Q: The target is a DNA-binding HxlR family transcriptional regulator from Rhodobacterales: MFETRTTEKLAEAPALESIGDRWTLLIIWASLNGVTRFDDYQRHLGVARNILSTRLSRLVEQGILVKRPVHEGARRLEYRITPKGADLRIALTEIERWGAKWNGPSV

The starting antibody Fv, numbered sequentially along each chain, is: VH: EVQLVQSGAEVKKPGSSVKVSCKASGGSFRNSAFSWVRQAPGQGLEWMGVIDVIYGIASYAQKFQGRVTITADESTSTAYMELSSLRSEDTAVYYCAREDYSRDDSESWGQGTLVTVSS VL: NFMLTQPHSVSESPGKTVTISCTRSSGSITATNVQWYQQRPGSAPTTVIYEDDERASGVPDRFSGSIDSSSNSASLTISGLKTEDEADYYCQSADASTDDEVFGGGTKLTVL

Modelled complex:
Amino acid sequence: MFETRTTEKLAEAPALESIGDRWTLLIIWASLNGVTRFDDYQRHLGVARNILSTRLSRLVEQGILVKRPVHEGARRLEYRITPKGADLRIALTEIERWGAKWNGPSV
Amino acid sequence: EVQLVQSGAEVKKPGSSVKVSCKASGGSFRNSAFSWVRQAPGQGLEWMGVIDVIYGIASYAQKFQGRVTITADESTSTAYMELSSLRSEDTAVYYCAREDYSRDDSESWGQGTLVTVSS
Amino acid sequence: NFMLTQPHSVSESPGKTVTISCTRSSGSITATNVQWYQQRPGSAPTTVIYEDDERASGVPDRFSGSIDSSSNSASLTISGLKTEDEADYYCQSADASTDDEVFGGGTKLTVL
């Protein structure tokens, strides 16, 4: 059983600080579902290019995604989920299940 | 196909506010982001902020935080930018630009709105 | 925010090739996508290049974008220069630390 010691320890939630914004979670979820290309993220998520570009950059810096050529020697780049990023699948699936349970599937 | 028509030129006094409109036609207003960019006379382009219409969430350049408000009205297909506490340095042409997520294409730009701030 | 530095002006003869540079002052040029905009006198800007090297719709093949990690710069290259290419050109990239979009200072291209 986990106990939170103080309110200060609640404010120090590194995971929430690093990935807890709306677009970051949606981008990770898209990546877990096979999205790899900038324009595909943008079409699926409906997010402005500066937000998408900065969030993808942060995810690469954090080691959650890796930016690489689509194939050896290609100029075109893609974003691929790493093992670190893939570990988030269960957490995001549980968030989605919670949403379906309490908010309904109609949206 | 996609067109952005901005409101007309304005002359303002220092300390006042200006609200510029950007009416969109064509494409999907809801599946769009609207950015605001200004250009002082003889100067380069300066980004002010963006709104994602579908979420109703605006992001602002740090320089303008606290003075700029960007909104969108789906019922009239119009985006707005309001700049408060105007100073002479705010004299510029203000552009809206639209990014339509349903298209695999570049931004559309409005014609620009000249705002002149003088005493 | 970082700065994007462009030459103030470049000129070249019709039919020749010109390259406009865009150097990022801090952090990597590869961190976020680079766009290029064209602005003819008295007109609104239009997008020429997005996502580093993708041409916008209607932009001729003679326009190309590239990234050079070693010099921390982006480049717009225009081959087969035409007089209608005479315009101001701006590079743009987002700063991941602030979410701001940053424009370069602009380059005036003259075709002589």
């Amino acid at each position: 059983m986990f106990e939170t010691r103080t309110t200060e320890k609640l404010a120090e939630a590194p995971a929430l600080e690093s990935i807890g914004d709306r677009w970051t979670l949606l981008i990770i979820w898209a990546s877990l579902n096979g999205v790899t290309r900038f324009d595909d993220y943008q079409r699926h998520l409906g997010v402005a290019r500066n937000i998408l570009s900065t969030r993808l950059s942060r995810l690469v810096e954090q080691g959650i995604l890796v930016k690489r050529p689509v194939h050896e020697g290609a100029r075109r780049l893609e974003y691929r989920i790493t093992p670190k990023g893939a570990d988030l699948r269960i957490a995001l699936t549980e968030i989605e299940r919670w949403g379906a349970k309490w908010n309904g599937p109609s949206v | 196909e996609v067109q952005l028509v901005q409101s007309g030129a304005e002359v303002k006094k220092p300390g006042s506010s200006v609200k510029v409109s950007c009416k969109a036609s064509g494409g999907s207003f809801r599946n769009s982001a609207f950015s605001w960019v200004r250009q002082a006379p003889g100067q380069g382009l300066e980004w002010m902020g963006v709104i994602d219409v579908i979420y109703g969430i605006a992001s602002y350049a740090q320089k303008f935080q606290g003075r700029v408000t960007i909104t969108a009205d789906e019922s009239t297909s119009t985006a707005y930018m309001e700049l408060s506490s105007l100073r002479s340095e705010d004299t510029a042409v203000y552009y809206c630009a639209r990014e339509d997520y349903s298209r695999d294409d570049s931004e559309s730009w409005g014609q620009g709105t000249l705002v002149t701030v003088s005493s | 925010n970082f700065m994007l530095t462009q030459p103030h002006s470049v000129s070249e003869s019709p039919g020749k090739t010109v390259t406009i540079s865009c150097t990022r002052s801090s952090g990597s040029i590869t961190a976020t996508n680079v766009q290029w905009y064209q602005q003819r006198p008295g007109s609104a800007p239009t997008t020429v290049i997005y996502e580093d090297d993708e041409r916008a719709s209607g932009v001729p093949d003679r326009f190309s974008g590239s990234i050079d990690s070693s010099s921390n710069s982006a480049s717009l290259t225009i081959s087969g220069l035409k007089t209608e290419d005479e315009a101001d050109y701006y590079c743009q990239s987002a700063d991941a630390s602030t979410d701001d979009e940053v424009f370069g200072g602009g380059t005036k291209l003259t075709v002589l």

A: All structures and outcomes here are computed predictions, untested by experiment.

Q: Heavy Y55 rests against target R22 and hydrogen-bonds to the backbone of target L45, while light T32 touches target S53. Does heavy Y55M + light T32V make the binder stick better?

A: No, predicted binding is far worse, and the variant cannot be placed reliably. Losing the tyrosine's hydrogen bond may matter, but this trial cannot separate the substitutions. The start remains the incumbent.

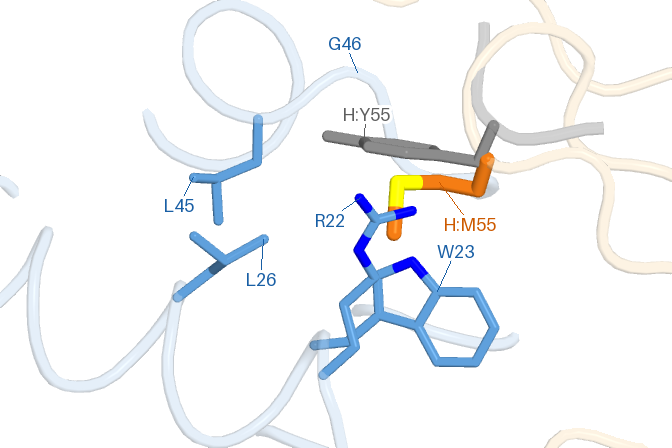
Heavy Y55M overlaid on the earlier pose near target R22 and L45, with the old side chain gray, the new orange and target residues blue. Only one of the repeated predictions is pictured each time, with dashes for its possible hydrogen bonds; some don't hold up in repeat predictions, and the text doesn't count them.

Q: Light E51 lies against target F38, near the like charge of target D39. Say whether light E51I raises binding.

A: It doesn't; predicted binding is flat, so the incumbent stays. Isoleucine keeps the F38 contact and removes the charge, suggesting that the repulsion costs little.

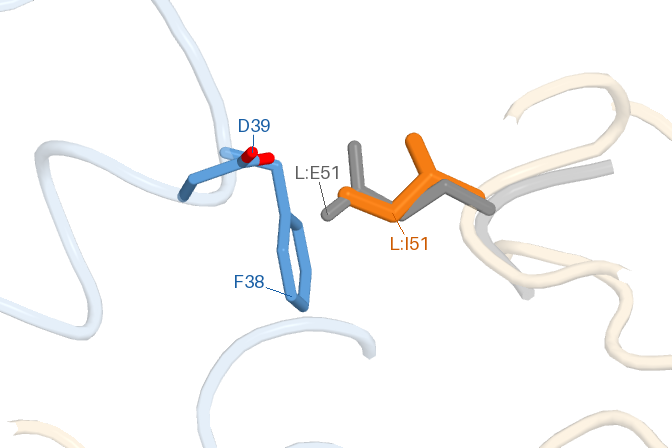
Light E51I beside target F38 and D39.

Q: Heavy Y55K alone replaces the tyrosine contacting target R22 and L45. Is it a help, a hindrance or neither?

A: A predicted hindrance, with no dependable pose, and it is dropped. Lysine loses the ring and hydroxyl and may be repelled by target R22. Like the methionine variant, it fits a preference for tyrosine.

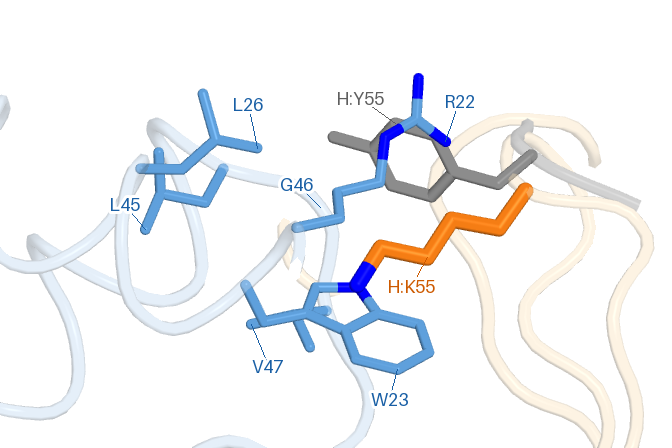
Heavy Y55K overlaid on the earlier pose near target R22, W23 and L45.

Q: Gain, loss or no change from heavy Y55S + light T32Y, where the former position contacts target R22 and L45 and the latter target S53?

A: A large predicted loss, so the incumbent stands. The pose is too uncertain to read. Serine probably lacks tyrosine's reach, and light Y32 may crowd the target helix; either could contribute.

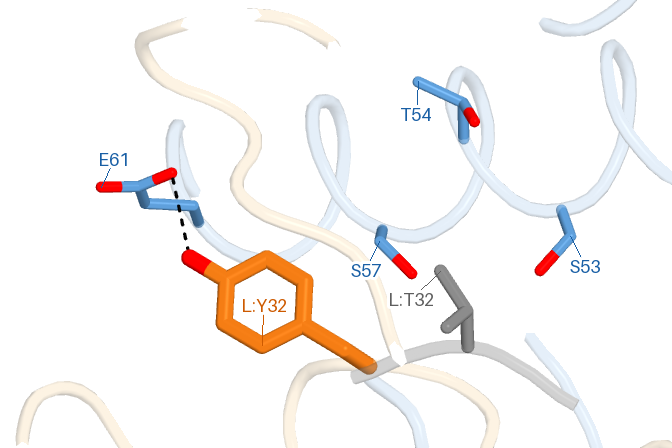
Light T32Y near target S53, T54 and S57.

Q: Heavy V50 touches target A48. Heavy Y101 covers target Q42, G46, V47 and A48, hydrogen-bonding to the A48 backbone. Does heavy V50N + heavy Y101F reduce binding?

A: No, it increases predicted binding and becomes the incumbent. Heavy N50 hydrogen-bonds to target N50, while heavy F101 stays against target Q42, G46 and V47. Both lose target A48. The ring appears sufficient without its hydroxyl, though neither substitution can claim the gain alone.

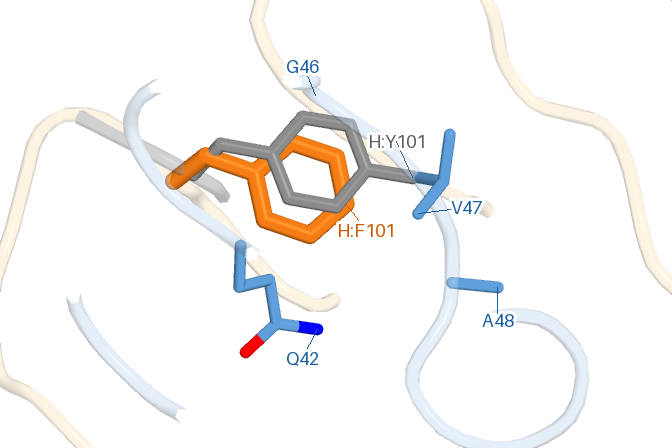
Heavy Y101F beside target Q42, G46, V47 and A48.

Q: Light E101 sits against target N50. Is the light E101V variant worse at binding than the incumbent?

A: No, it's predicted to be better, and is carried forward. Valine keeps that contact, and heavy Y55 now also nestles against target L45. A plausible reason is that burying a glutamate without a salt bridge is costly, and valine avoids that penalty.

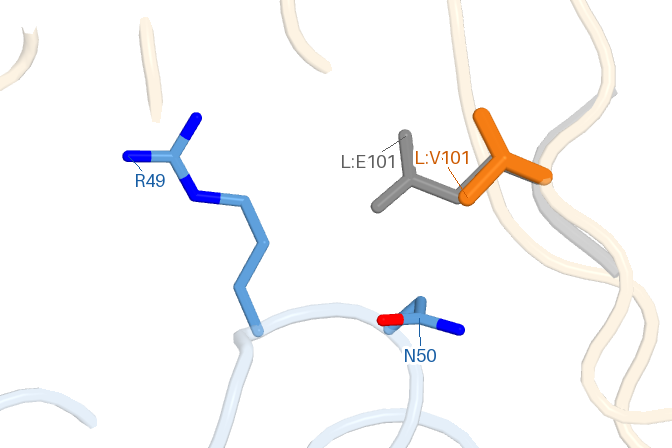
Light E101V near target R49 and N50.

Q: Heavy A33 touches target A48. Does heavy A33K improve the hold on the target?

A: No, modelled binding is far worse, and the substitution is discarded. No trustworthy pose emerges. A long, charged side chain probably cannot fit where a methyl group meets the target loop.

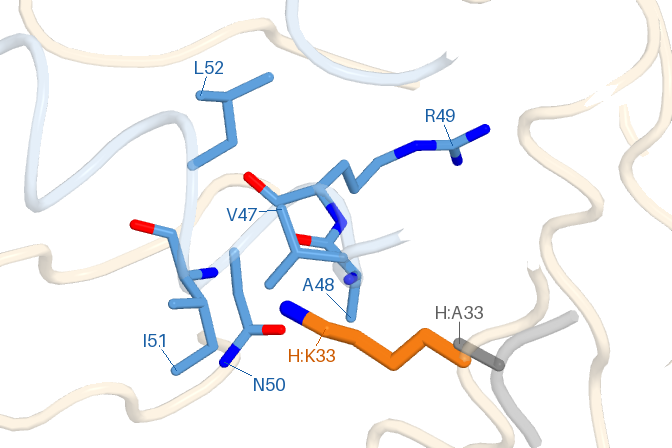
Heavy A33K overlaid on the earlier pose near target V47, A48 and R49.

Q: Light N33 touches target F38 and light A96 touches target T54; they make backbone hydrogen bonds to target S53 and R58 respectively. Say whether light N33I + light A96V raises binding.

A: It doesn't; computed binding is level, and neither is kept. Those contacts persist, light I33 adds target R49, and light V96 leans on target R58. Light Q35 gains a hydrogen bond to target R49, but heavy Y55 loses its packing against target L45. These changes may offset each other.

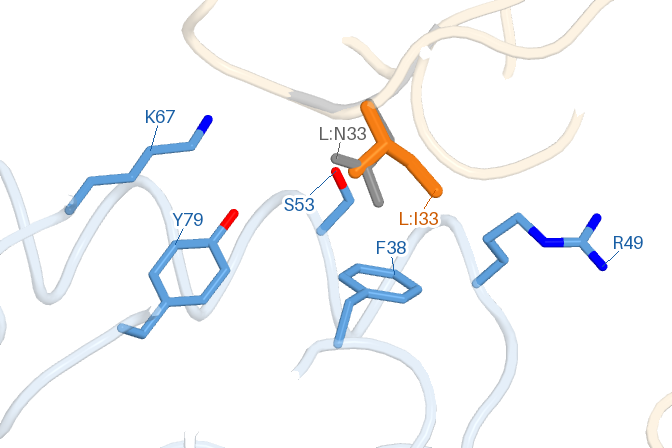
Light N33I near target F38, R49 and S53.

Q: Heavy E99 hydrogen-bonds to target Q42 and holds target R49 through packing, a salt bridge and a hydrogen bond to its backbone. Light S97 only grazes target R58. What is the verdict on heavy E99D + light S97Y?

A: A hindrance to predicted binding, so the incumbent stays. Heavy D99 keeps the Q42 bond and salt bridge but loses the other R49 contacts. Light Y97 makes a backbone hydrogen bond to target R58, while light A96 leaves target T54. Aspartate's shorter reach is a plausible cause, though it is not isolated.

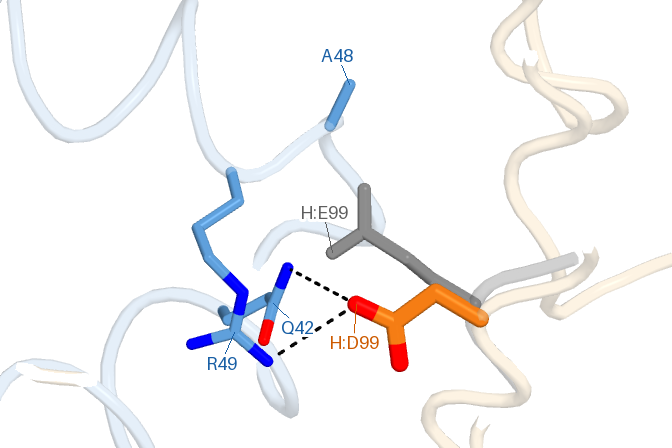
Heavy E99D beside target Q42, A48 and R49.

Q: Heavy N50 hydrogen-bonds to target N50, and heavy D104 forms a salt bridge with target R43. Gain, loss or no change from heavy N50V + heavy D104P?

A: A predicted gain, giving a new incumbent. The restored valine contacts target A48 and I51. Proline trades the salt bridge for packing against target D39 and a backbone hydrogen bond to target R49. Heavy I57 loses target W23, and light D99 its backbone bond to target N50. Proline may steady CDR-H3 and valine may suit its nonpolar neighbours, but the credit cannot be divided.

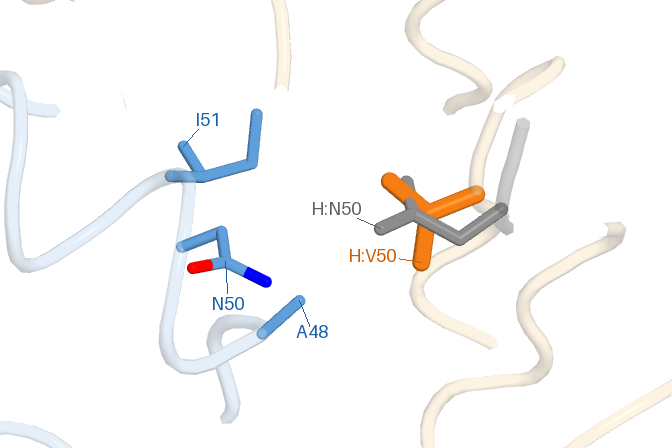
Heavy N50V beside target A48, N50 and I51.

Q: Light E54 forms a salt bridge with target R76. Does light E54Y reduce binding?

A: No, predicted binding holds, and the incumbent is unchanged. Tyrosine merely brushes target R37 and R76, so this salt bridge seems to contribute little.

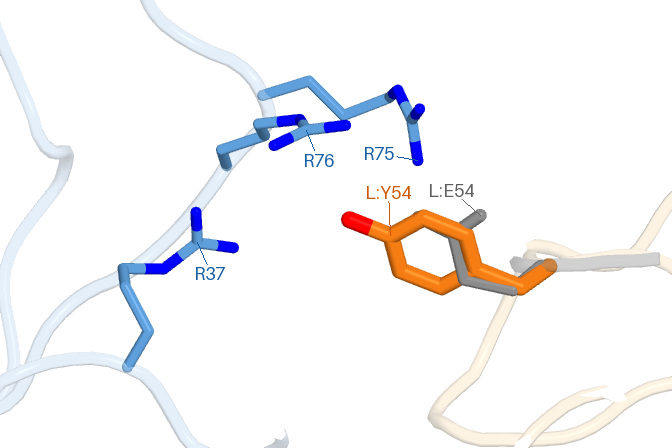
Light E54Y near target R37, R75 and R76.

Q: Heavy D52 touches target V47 and hydrogen-bonds to the backbone of target A48; light T32 meets target S53. Is heavy D52F + light T32M worse than the incumbent?

A: Yes, far worse in the prediction, and it is dropped. With no reliable pose, the cause is uncertain. Phenylalanine adds bulk and cannot supply aspartate's hydrogen bond, but light M32 may also hurt.

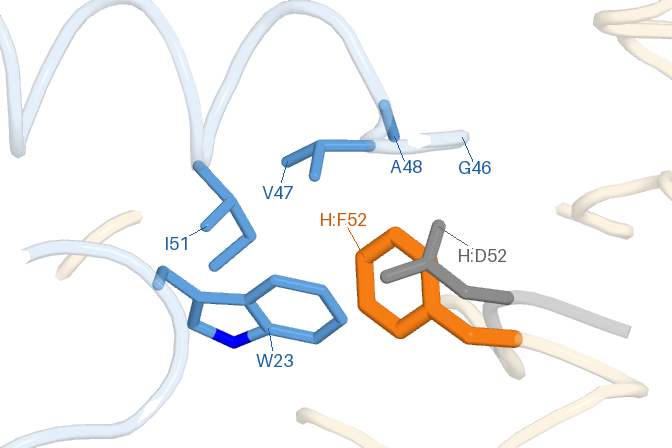
Heavy D52F near target W23, V47 and A48.

Q: Light Y50, in the framework, skims target R49, and light D53 forms a salt bridge with target R75. Does light Y50R + light D53P tighten binding?

A: No, it weakens predicted binding, so neither stays. Arginine pairs with target D39, while proline only rests against target R75. Heavy P104 loses target D39 and R49, and light T30 its backbone bond to target K67. The new salt bridge apparently fails to repay those losses.

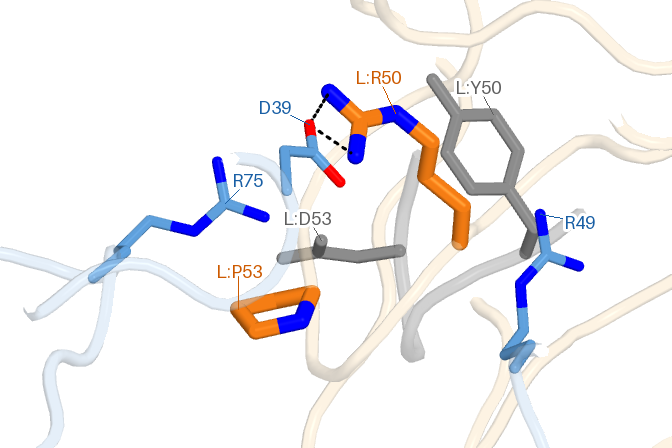
Light Y50R + light D53P near target D39, R49 and R75.

Q: Say whether heavy A33P, at the alanine touching target A48, raises binding.

A: It doesn't; it lowers predicted binding and is set aside. Proline still touches A48, and light D99 regains its backbone bond to target N50, but heavy Y55 loses target L45 and heavy P104 loses target D39. Together with the lysine result, this suggests a tight site where replacing alanine disturbs neighbouring loops.

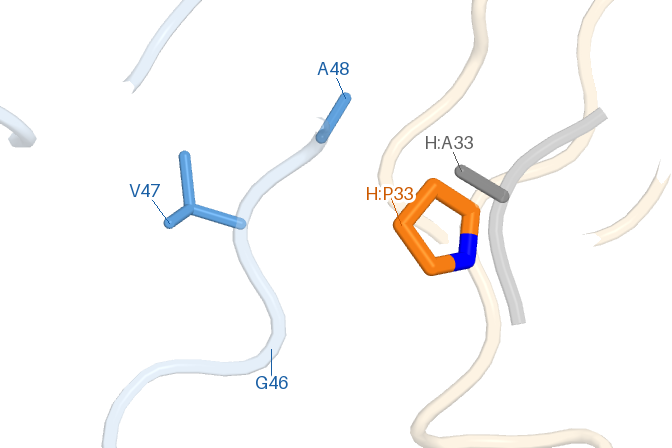
Heavy A33P beside target G46, V47 and A48.

Q: Heavy I57 contacts target R22, and light A94 contacts target N50. Is heavy I57Y + light A94H a help, a hindrance or neither?

A: A predicted hindrance, leaving the incumbent in place. Tyrosine shifts to target W23. Histidine touches target R49, N50 and S53, hydrogen-bonding to S53, and heavy S59 and light D99 gain bonds to target N50. However, heavy V50, D52 and Y55 lose packing against target A48, V47 and L45 respectively. The added bulk may lever CDR-H2 away.

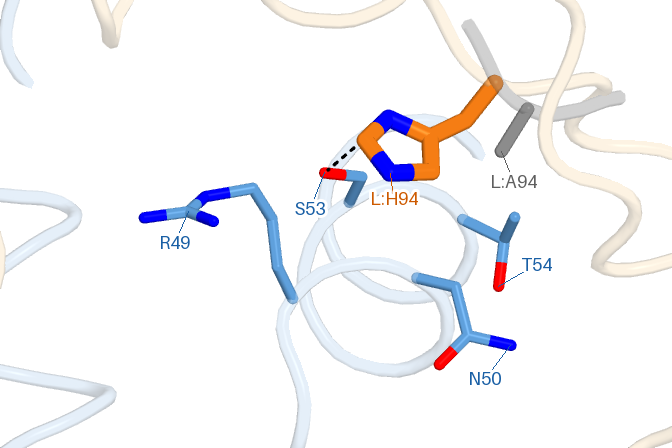
Light A94H near target R49, N50 and S53.

Q: Light Q35 lies against target R49 and hydrogen-bonds to target N50. Gain, loss or no change from light Q35N?

A: Essentially no predicted change, so glutamine stays. Asparagine scarcely reaches either residue, heavy Y55 loses packing against target L45, and heavy E107 loses its salt bridge to target R49. The contacts don't explain this tolerance.

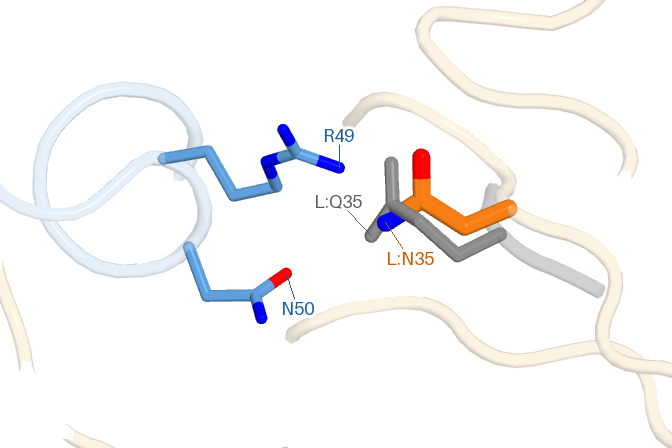
Light Q35N near target R49 and N50.

Q: Which design ranks best overall?

A: The one carrying heavy Y101F + heavy D104P + light E101V, with heavy position 50 back at valine. It has a confidently modelled interface and is predicted to bind far better than the start.

Its sequence is: VH: EVQLVQSGAEVKKPGSSVKVSCKASGGSFRNSAFSWVRQAPGQGLEWMGVIDVIYGIASYAQKFQGRVTITADESTSTAYMELSSLRSEDTAVYYCAREDFSRPDSESWGQGTLVTVSS VL: NFMLTQPHSVSESPGKTVTISCTRSSGSITATNVQWYQQRPGSAPTTVIYEDDERASGVPDRFSGSIDSSSNSASLTISGLKTEDEADYYCQSADASTDDVVFGGGTKLTVL

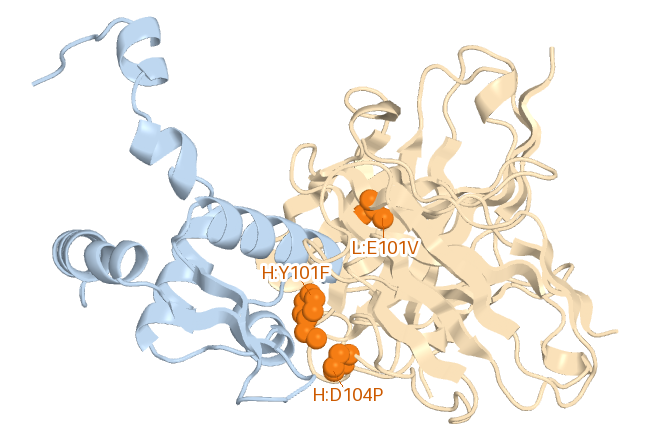
The final complex, with the target pale blue, the binder pale orange and side chains that differ from the start as orange spheres.

Q: What does this target want from a binder?

A: The predictions favor a close fit around target L45 through N50. On the heavy chain, that means a small alanine at 33, hydrogen bonds to the target backbone from D52 and Y55, and an aromatic ring at 101. They also favor designs with a long acidic side chain at heavy 99 reaching target R49, and heavy V50 together with heavy P104. Apart from heavy 33 and 55, these preferences rest on paired substitutions. On the light chain, valine outranks glutamate at 101, beside target N50.

The predictions disfavor replacing heavy A33 or Y55 and, less certainly, adding bulk at heavy 52, heavy 57 or light 94. Every variant altering light T32 fares far worse, though each carries another substitution, and light Y50R + light D53P also loses ground. Light 35, 51 and 54 tolerate the substitutions tried. Extra contacts elsewhere seem to offer little when the fit around the target's central loop loosens.